How do you bind a surface that is oily in one place and charged right beside it? At this site on a thioredoxin family protein from a Flavobacteriaceae bacterium, leucines, isoleucines and aromatic rings lie next to lysines and asparagines. A binder has to cover the first group while making up for any water it strips from the second.

Here is the target: MARFGDLIDIEVPVLLEFYIEQDEISNTMYPVLKDVANALGKKAKVIKIDLEKNNKLAEALRIKGAPTLMIYKRGEMKWRQSGDEDANSLIDRLKDFCEN

And here is our starting minibinder, 94 residues long: EKEKEKGLKKFMKFLKEYAEEQEENGEEPMSKEDAAVLGMILFDILKQIVGEDFISDDLRKEFFEAWGESLYADENGNIIEIDFDPVIEFLERQ

Backbone model:
């Protein structure tokens, strides 16, 4: 069993989306996040989190609805936004952290 | 110091409630990378609740060591169970 401590050194930025299944705005983010992942490849991680299955986590992060987007780098939140965003804007934000 | 203890108790209460929520949702495997991200999110919540002034490099290191002890993987490396007790016990000692 690998220890998590050995895995915490994720050197690339992580883009998170808190989403609600069957939410129309959250659903519009699916192709956006796919484009971001394709554009950055292994230079970034794109993760989706089901808000309704992680309600306590969302409350702790003061998330009020979906979609909510966040960027983390080396364990620190660098950016968050309530609401959707386009792929080019997200790619540009993630690139600021890829060489760090 | 009383603020650090108050924050730690608040975080531990959140973590216990989150653990109960996950148990009620049922177990779904997650990748190691997803589990690492979850650990980072949990630590960020800890920092927000306790205050960054009370977070040392040693606490960060030990937190993630405890998080690693919380993860149980199957033969394919997917995380099939998370036991939050190692993190809770670590925080109780702080």
């Amino acid at each position: 069993m690998a220890r998590f401590g050995d895995l915490i050194d994720i050197e690339v930025p992580v883009l998170l989306e808190f989403y609600i299944e069957q939410d129309e705005i959250s659903n519009t983010m699916y192709p956006v996040l796919k484009d971001v992942a394709n554009a950055l490849g292994k230079k970034a991680k794109v993760i989706k989190i089901d808000l309704e299955k992680n309600n306590k986590l969302a409350e702790a992060l003061r998330i009020k609805g979906a979609p909510t987007l966040m960027i983390y780098k080396r364990g620190e939140m660098k950016w968050r936004q309530s609401g959707d965003e386009d792929a080019n804007s997200l790619i540009d934000r993630l690139k600021d952290f890829c060489e760090n | 110091e009383k603020e650090k203890e108050k924050g730690l108790k608040k975080f531990m209460k959140f973590l216990k409630e989150y653990a109960e929520e996950q148990e009620e949702n049922g177990e779904e495997p997650m990748s190691k990378e997803d589990a690492a991200v979850l650990g980072m999110i949990l630590f960020d919540i800890l920092k927000q609740i306790v205050g960054e002034d009370f977070i040392s490099d040693d606490l960060r290191k030990e937190f993630f060591e405890a998080w690693g002890e919380s993860l149980y993987a199957d033969e394919n490396g997917n995380i099939i169970e998370i036991d939050f007790d190692p993190v809770i016990e670590f925080l109780e000692r702080q």

Every structure here is computed, and every effect on binding is judged from those models, without measurement.

The binder's first helix lies along the target's stretch from Lys53 to Ala60. Its second crosses a hydrophobic patch around the target's Leu16, Leu57 and Tyr72, and its third meets the target's Phe4 and Ile8. Each round mutates the reference, our best design so far, and mutations are carried forward only if predicted binding improves.

## Round 1: Positions 18 and 21

We begin with Y18E and E21D; relative to the reference, predicted binding deteriorates sharply. In the binder's first helix, Tyr18 hydrogen-bonds to the target's Asn54 and rests against Lys56 and Leu57, while Glu21 reaches the target backbone at Asn55 and Lys56. Glu18 only grazes that lysine, and the shorter Asp21 trades the backbone bonds for a salt bridge to it. The binder's Glu17 and Gln22 lose their polar links too. Opposite charge alone seems a poor substitute for a fitted network.

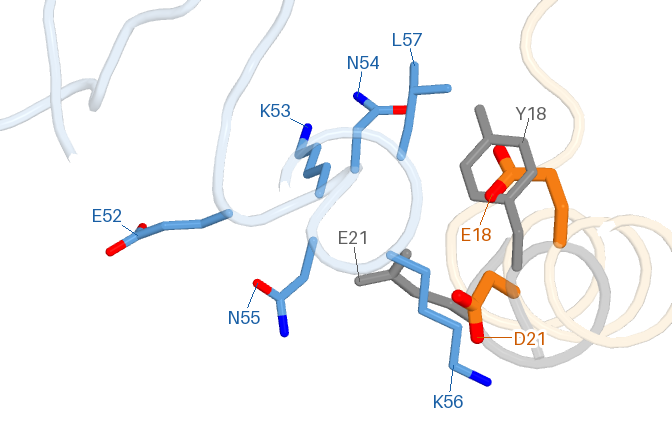
Y18E and E21D beside the target's Asn54, Asn55 and Lys56, with old side chains gray, new ones orange and target residues blue. Dashes in these pictures mark polar contacts in a single prediction; a bond that most other predictions lack is treated as absent in the text.

## Round 2: Positions 42, 64 and 68

Carrying L42T, F64Y and G68E, the modelled complex appears about as stable as the reference. The binder's Leu42 only brushes the target's Leu57, so threonine has little contact to lose. In the third helix, Tyr64 keeps the target's Phe4 but releases Ile8, and Glu68 just skims its Ala2.

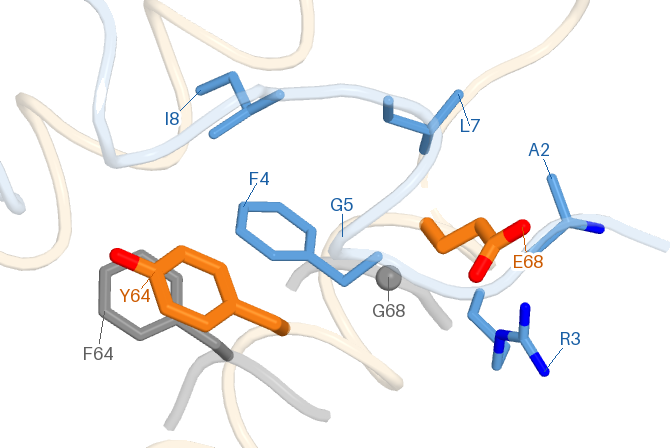
F64Y and G68E near the target's Ala2, Phe4 and Ile8.

## Round 3: Positions 21, 22 and 67

Applied together, E21L, Q22D and W67V are predicted to be highly detrimental. Leucine still leans on the target's Lys56, but its side chain cannot hydrogen-bond. Asp22 gives up glutamine's bonds to the target's Asn54 and Lys53 backbone, and Val67 meets the target's Leu7 where tryptophan met Phe4. I suspect the lost hydrogen bonds, though three simultaneous mutations leave that open.

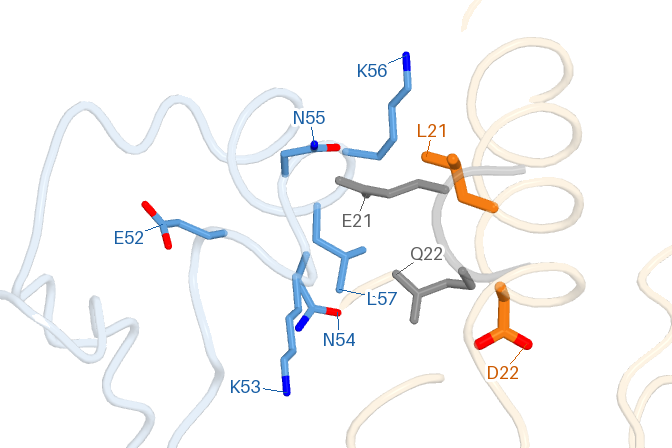
E21L and Q22D facing the target's Lys53, Asn54 and Lys56.

## Round 4: Positions 14, 25 and 45

Next come F14Y, N25E and I45F, and predicted binding falls far below the reference. Tyr14 keeps all of phenylalanine's partners. Glu25, having no side-chain donor, loses asparagine's bond to the backbone of the target's Lys53, and the salt bridge from the binder's Glu28 to that lysine disappears. Phe45 holds the target's Ala60 but loses Leu61. Either site could be responsible, and the added hydroxyl isn't cleared either.

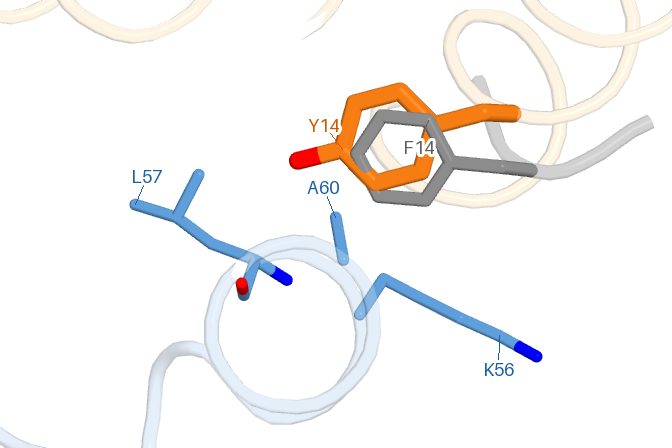
F14Y against the target's Lys56, Leu57 and Ala60.

## Round 5: Positions 34 and 38

With D34E and L38N, the complex is predicted to be about as stable as before. Both second-helix positions make only glancing contact, before and after, near the target's Ile47 and Leu57 respectively. Notice that the binder's Tyr18 loses its hydrogen bond to the target's Asn54, so that single bond may be dispensable.

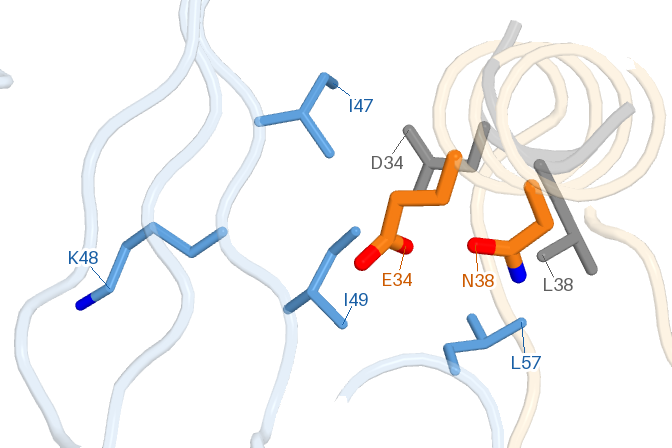
D34E and L38N near the target's Ile47, Lys48, Ile49 and Leu57.

## Round 6: Positions 34, 44 and 45

The combination D34F, D44W and I45F is predicted to damage binding severely. In the reference, the binder's Asp44 hydrogen-bonds to the target's Tyr72, and Ile45 sits against the target's Ala60 and Leu61. The mutant has no reliable placement on the target, so I can't describe new contacts. Three aromatic rings may simply crowd this helix. I45F has now appeared in two large losses, though never alone.

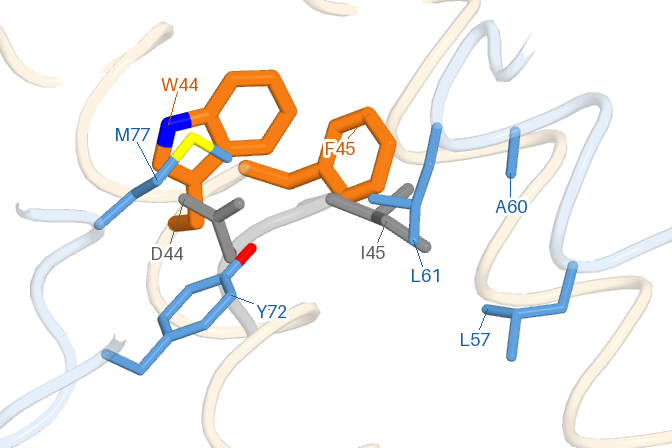
D44W and I45F with the target's Ala60, Leu61 and Tyr72.

## Round 7: Positions 19 and 26

For A19G and G26A, predicted binding stays essentially unchanged. Neither position, one in the first helix and one in the following loop, holds on to the target in either form. A few contacts shift elsewhere, with no evident net effect.

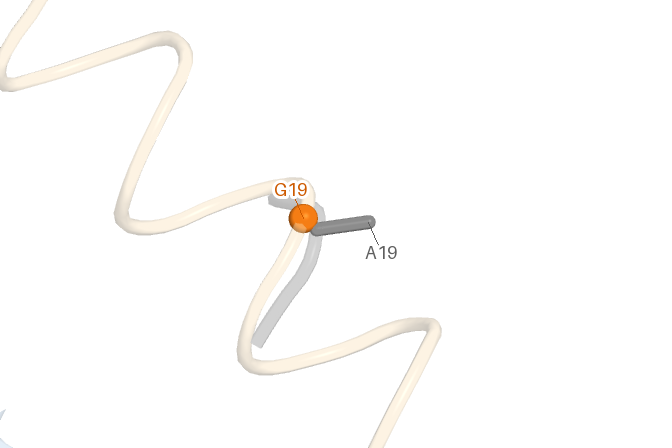
A19G, with no target residue near enough to draw.

## Round 8: Positions 17, 18 and 68

Carrying E17D, Y18D and G68V, the modelled complex looks less stable than the reference. Asp17 loses the salt bridge to the target's Lys56, and Asp18 hardly reaches the surface that tyrosine covered. Val68 gains contact with the target's Phe4, without rescuing the design. Both acidic replacements of the binder's Tyr18 accompany losses, which suggests that the ring's packing matters.

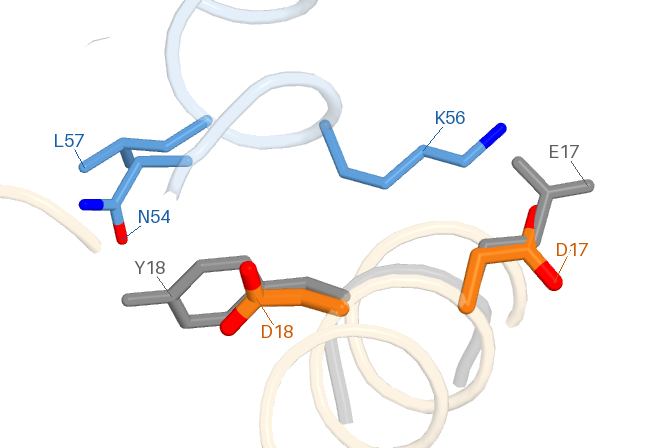
Y18D and E17D beside the target's Asn54, Lys56 and Leu57.

## Round 9: Positions 42 and 64

L42I and F64M are predicted to be neutral. Isoleucine brushes the target's Leu57 just as leucine does. Methionine gives up the ring's contacts with the target's Phe4 and Ile8 and only grazes Leu7, so this part of the third helix seems forgiving.

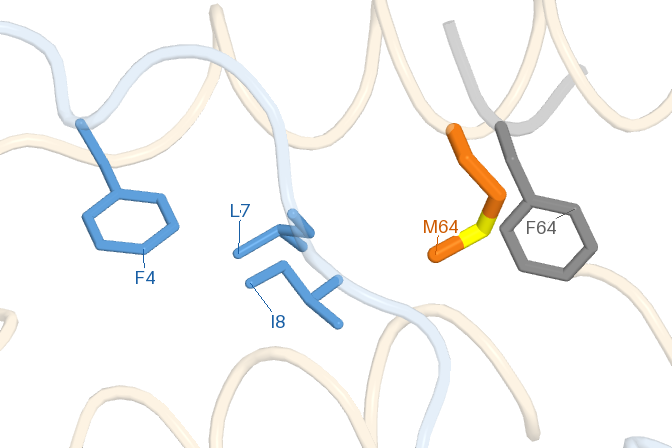
F64M near the target's Phe4, Leu7 and Ile8.

## Round 10: Positions 45 and 48

Now I45L and Q48E: computed binding holds level with the reference. Leu45 keeps the target's Ala60 and loses Leu61, while Glu48 forms a salt bridge with the target's Arg62. The binder's Asp44 also loses its hydrogen bond to the target's Tyr72. Gains and losses may cancel here.

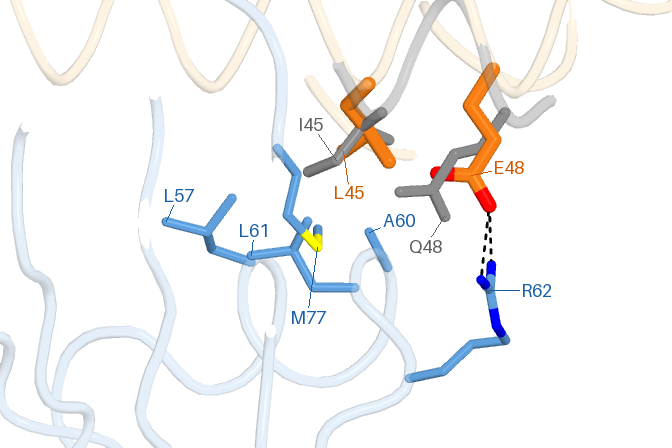
I45L and Q48E near the target's Ala60, Leu61 and Arg62.

## Round 11: Positions 17 and 87

With E17K and V87I, the predicted complex is about as stable as the reference. Position 87 stays off the interface. Reversing the charge at 17 removes the salt bridge to the target's Lys56, yet the two lysines still lie against each other. That bridge apparently contributes little, as is common for ion pairs exposed to water.

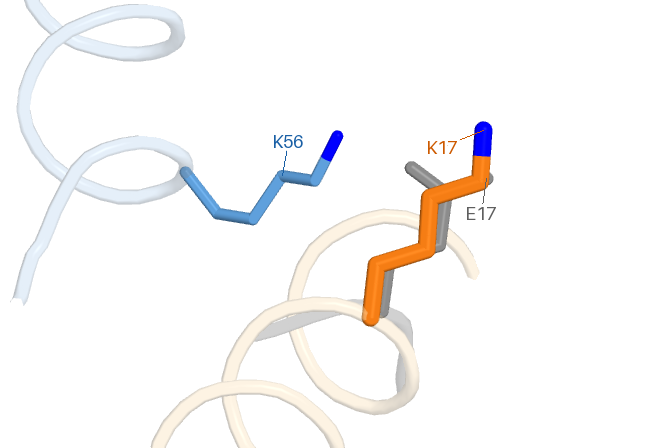
E17K beside the target's Lys56.

## Round 12: Positions 33 and 67

Applied to this binder, E33D and W67F are expected to make little difference. Asp33 adds a salt bridge to the existing contact with the target's Lys45, while Phe67 lets go of the target's Phe4. Again, a new ion pair brings no net gain.

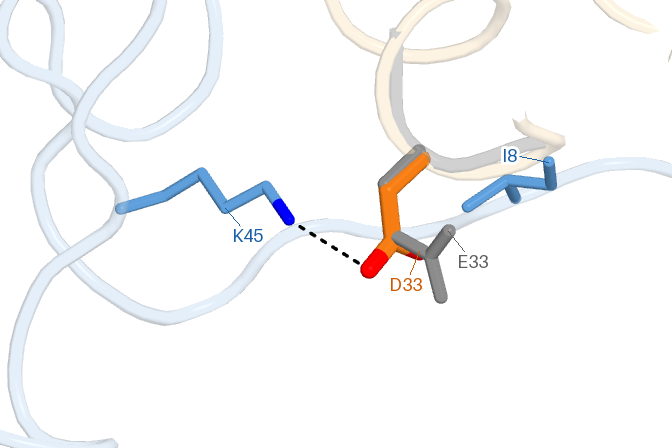
E33D near the target's Ile8 and Lys45.

## Round 13: Positions 17, 21 and 44

We turn to E17D, E21Q and D44Q, and predicted binding deteriorates. Gln21 preserves much of glutamate's role, bonding to the target's Asn55 and Lys56 backbone, but the backbone bond at Asn55 goes. Asp17 loses its salt bridge, and Gln44 touches the target's Tyr72 without a hydrogen bond. Those last two interactions vanish in neutral rounds as well, so the cost may come from position 21 or from the losses adding up.

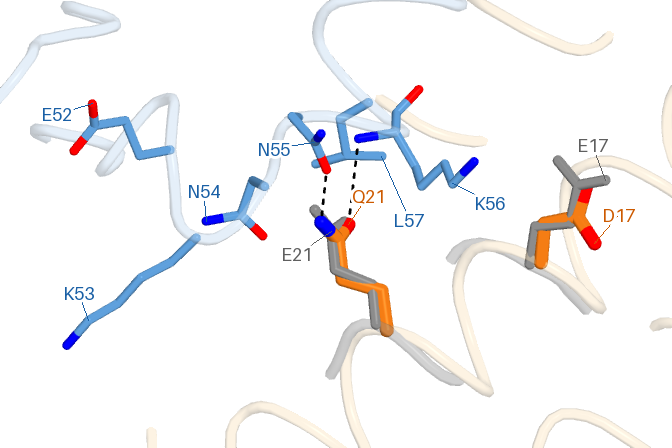
E21Q and E17D facing the target's Asn54, Asn55 and Lys56.

## Round 14: Positions 33, 37 and 64

Carrying E33D, V37A and F64Y, the modelled complex roughly matches the reference in stability. Asp33 again pairs with the target's Lys45, and Tyr64 makes no lasting contact. Alanine largely withdraws from the target's Val14, but the binder's Met40 now touches that valine, perhaps compensating.

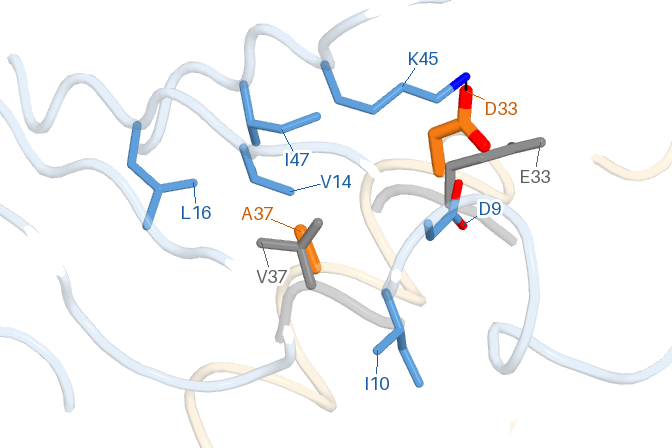
V37A and E33D near the target's Val14, Lys45 and Ile47.

## Round 15: Positions 21 and 69

E21L with E69K is predicted to be strongly detrimental. Lys69 picks up a hydrogen bond involving backbone with the target's Arg3. Leu21, however, again forfeits the bonds to the target backbone, and the binder's Gln22, unmutated this time, loses both of its own. Glu21 appears to hold its neighbours in position.

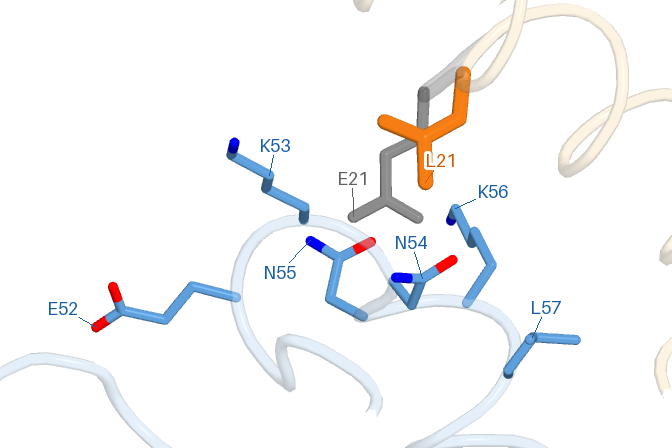
E21L facing the target's Asn54, Asn55 and Lys56.

## Round 16: Positions 21 and 73

With E21Y and A73L, predicted binding drops steeply. Leu73 gains the target's Phe4 and a backbone-to-backbone bond with its Ala2. Tyr21 touches only the target's Lys56, and the binder's Phe14 comes away from that lysine and Leu57. A ring probably fits poorly where a slender carboxylate can accept hydrogen bonds from backbone amides.

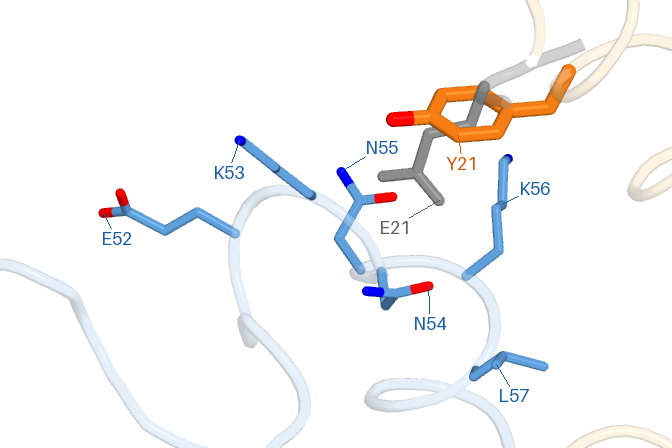
E21Y against the target's Asn54, Asn55 and Lys56.

## Round 17: Positions 1, 64 and 68

Carrying E1S, F64Y and G68E, the modelled complex appears more stable, and this becomes the reference. Tyr64 rests on the target's Ile8, while Glu68 takes over against Phe4, presumably through methylene groups that glycine lacks. Position 1 makes no steady contact either way. But remember that round 2 includes the same two third-helix mutations and is neutral. Its L42T might mask a benefit, or E1S might act indirectly; the contacts don't settle it.

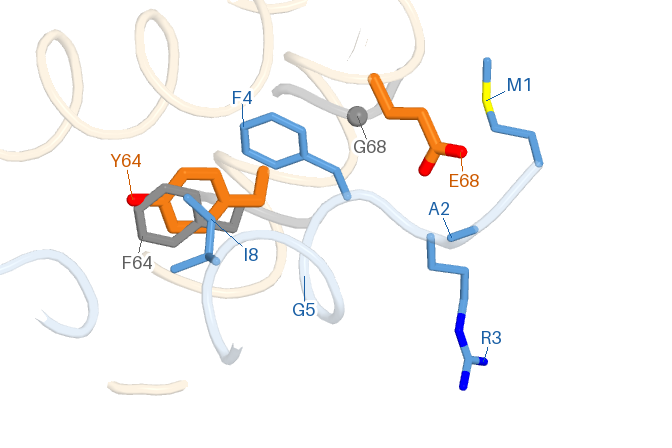
F64Y and G68E near the target's Phe4 and Ile8.

## Round 18: Positions 34 and 41

Applied to the new reference, D34K and I41L are predicted to be beneficial, and we keep both. Asp34, which in this reference pairs with the target's Lys45, becomes a lysine that lies along the target's Ile47 and hydrogen-bonds to its Lys48 backbone. Leu41 keeps the target's Leu16 and Leu57 and exchanges Leu61 for Tyr72. The binder's Glu33 and Val37 gain contacts too. The second helix seems to seat more closely on the target's strands, though we can't divide the credit.

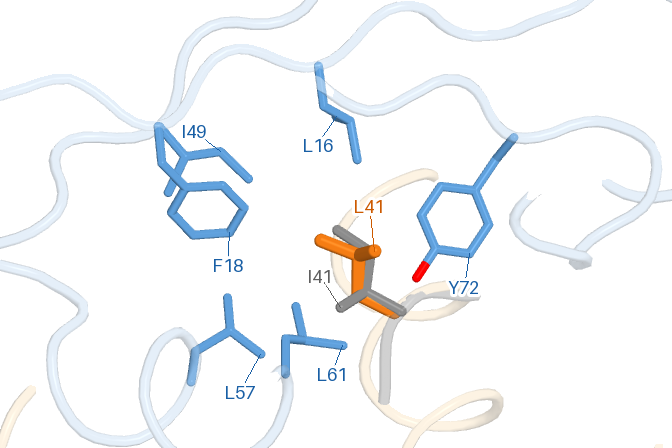
I41L among the target's Leu16, Leu57, Leu61 and Tyr72.

## What this target wants

Our best design carries E1S, D34K, I41L, F64Y and G68E. Its predicted binding is far better than at the start, and its interface is modelled with confidence.

Here is its sequence: SKEKEKGLKKFMKFLKEYAEEQEENGEEPMSKEKAAVLGMLLFDILKQIVGEDFISDDLRKEFYEAWEESLYADENGNIIEIDFDPVIEFLERQ

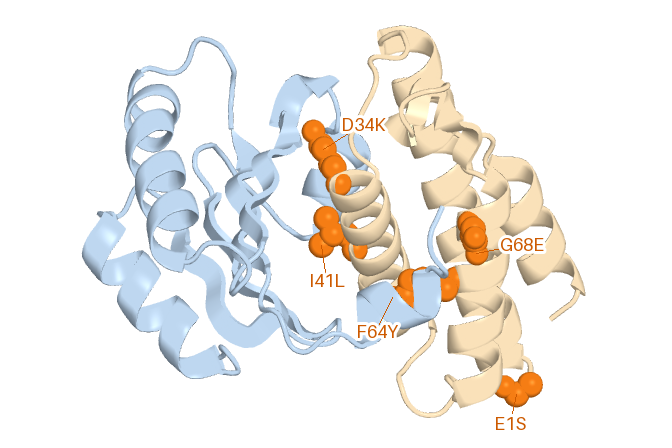
The final complex, with the target pale blue, the binder pale orange and side chains that differ from the start as orange spheres.

So what do the predictions favor? On the binder's first helix, they favor precise polar chemistry against the target's Lys53 to Lys56. Glu21 accepts backbone hydrogen bonds, the amides of Gln22 and Asn25 extend the network, and the rings of Phe14 and Tyr18 cover the target's Lys56 and Leu57. Every round that changes position 21 is predicted to bind worse, although other mutations always come along.

On the second helix, they favor aliphatic side chains over the hydrophobic patch, with Val37, Met40, Leu41 and Ile45 in the best design. Beside these, the binder's Asp44 bonds to the target's Tyr72, and Lys34 reaches the target backbone. The third helix is more tolerant, with Tyr64, Trp67 and Glu68 covering the target's Phe4 and Ile8.

The predictions argue against short or nonpolar side chains or a ring at binder position 21, acids at 18, and aromatic bulk around 44 and 45. They offer little reward for simply adding salt bridges. Even beside all these lysines, they favor side chains that fit the surface and satisfy its backbone.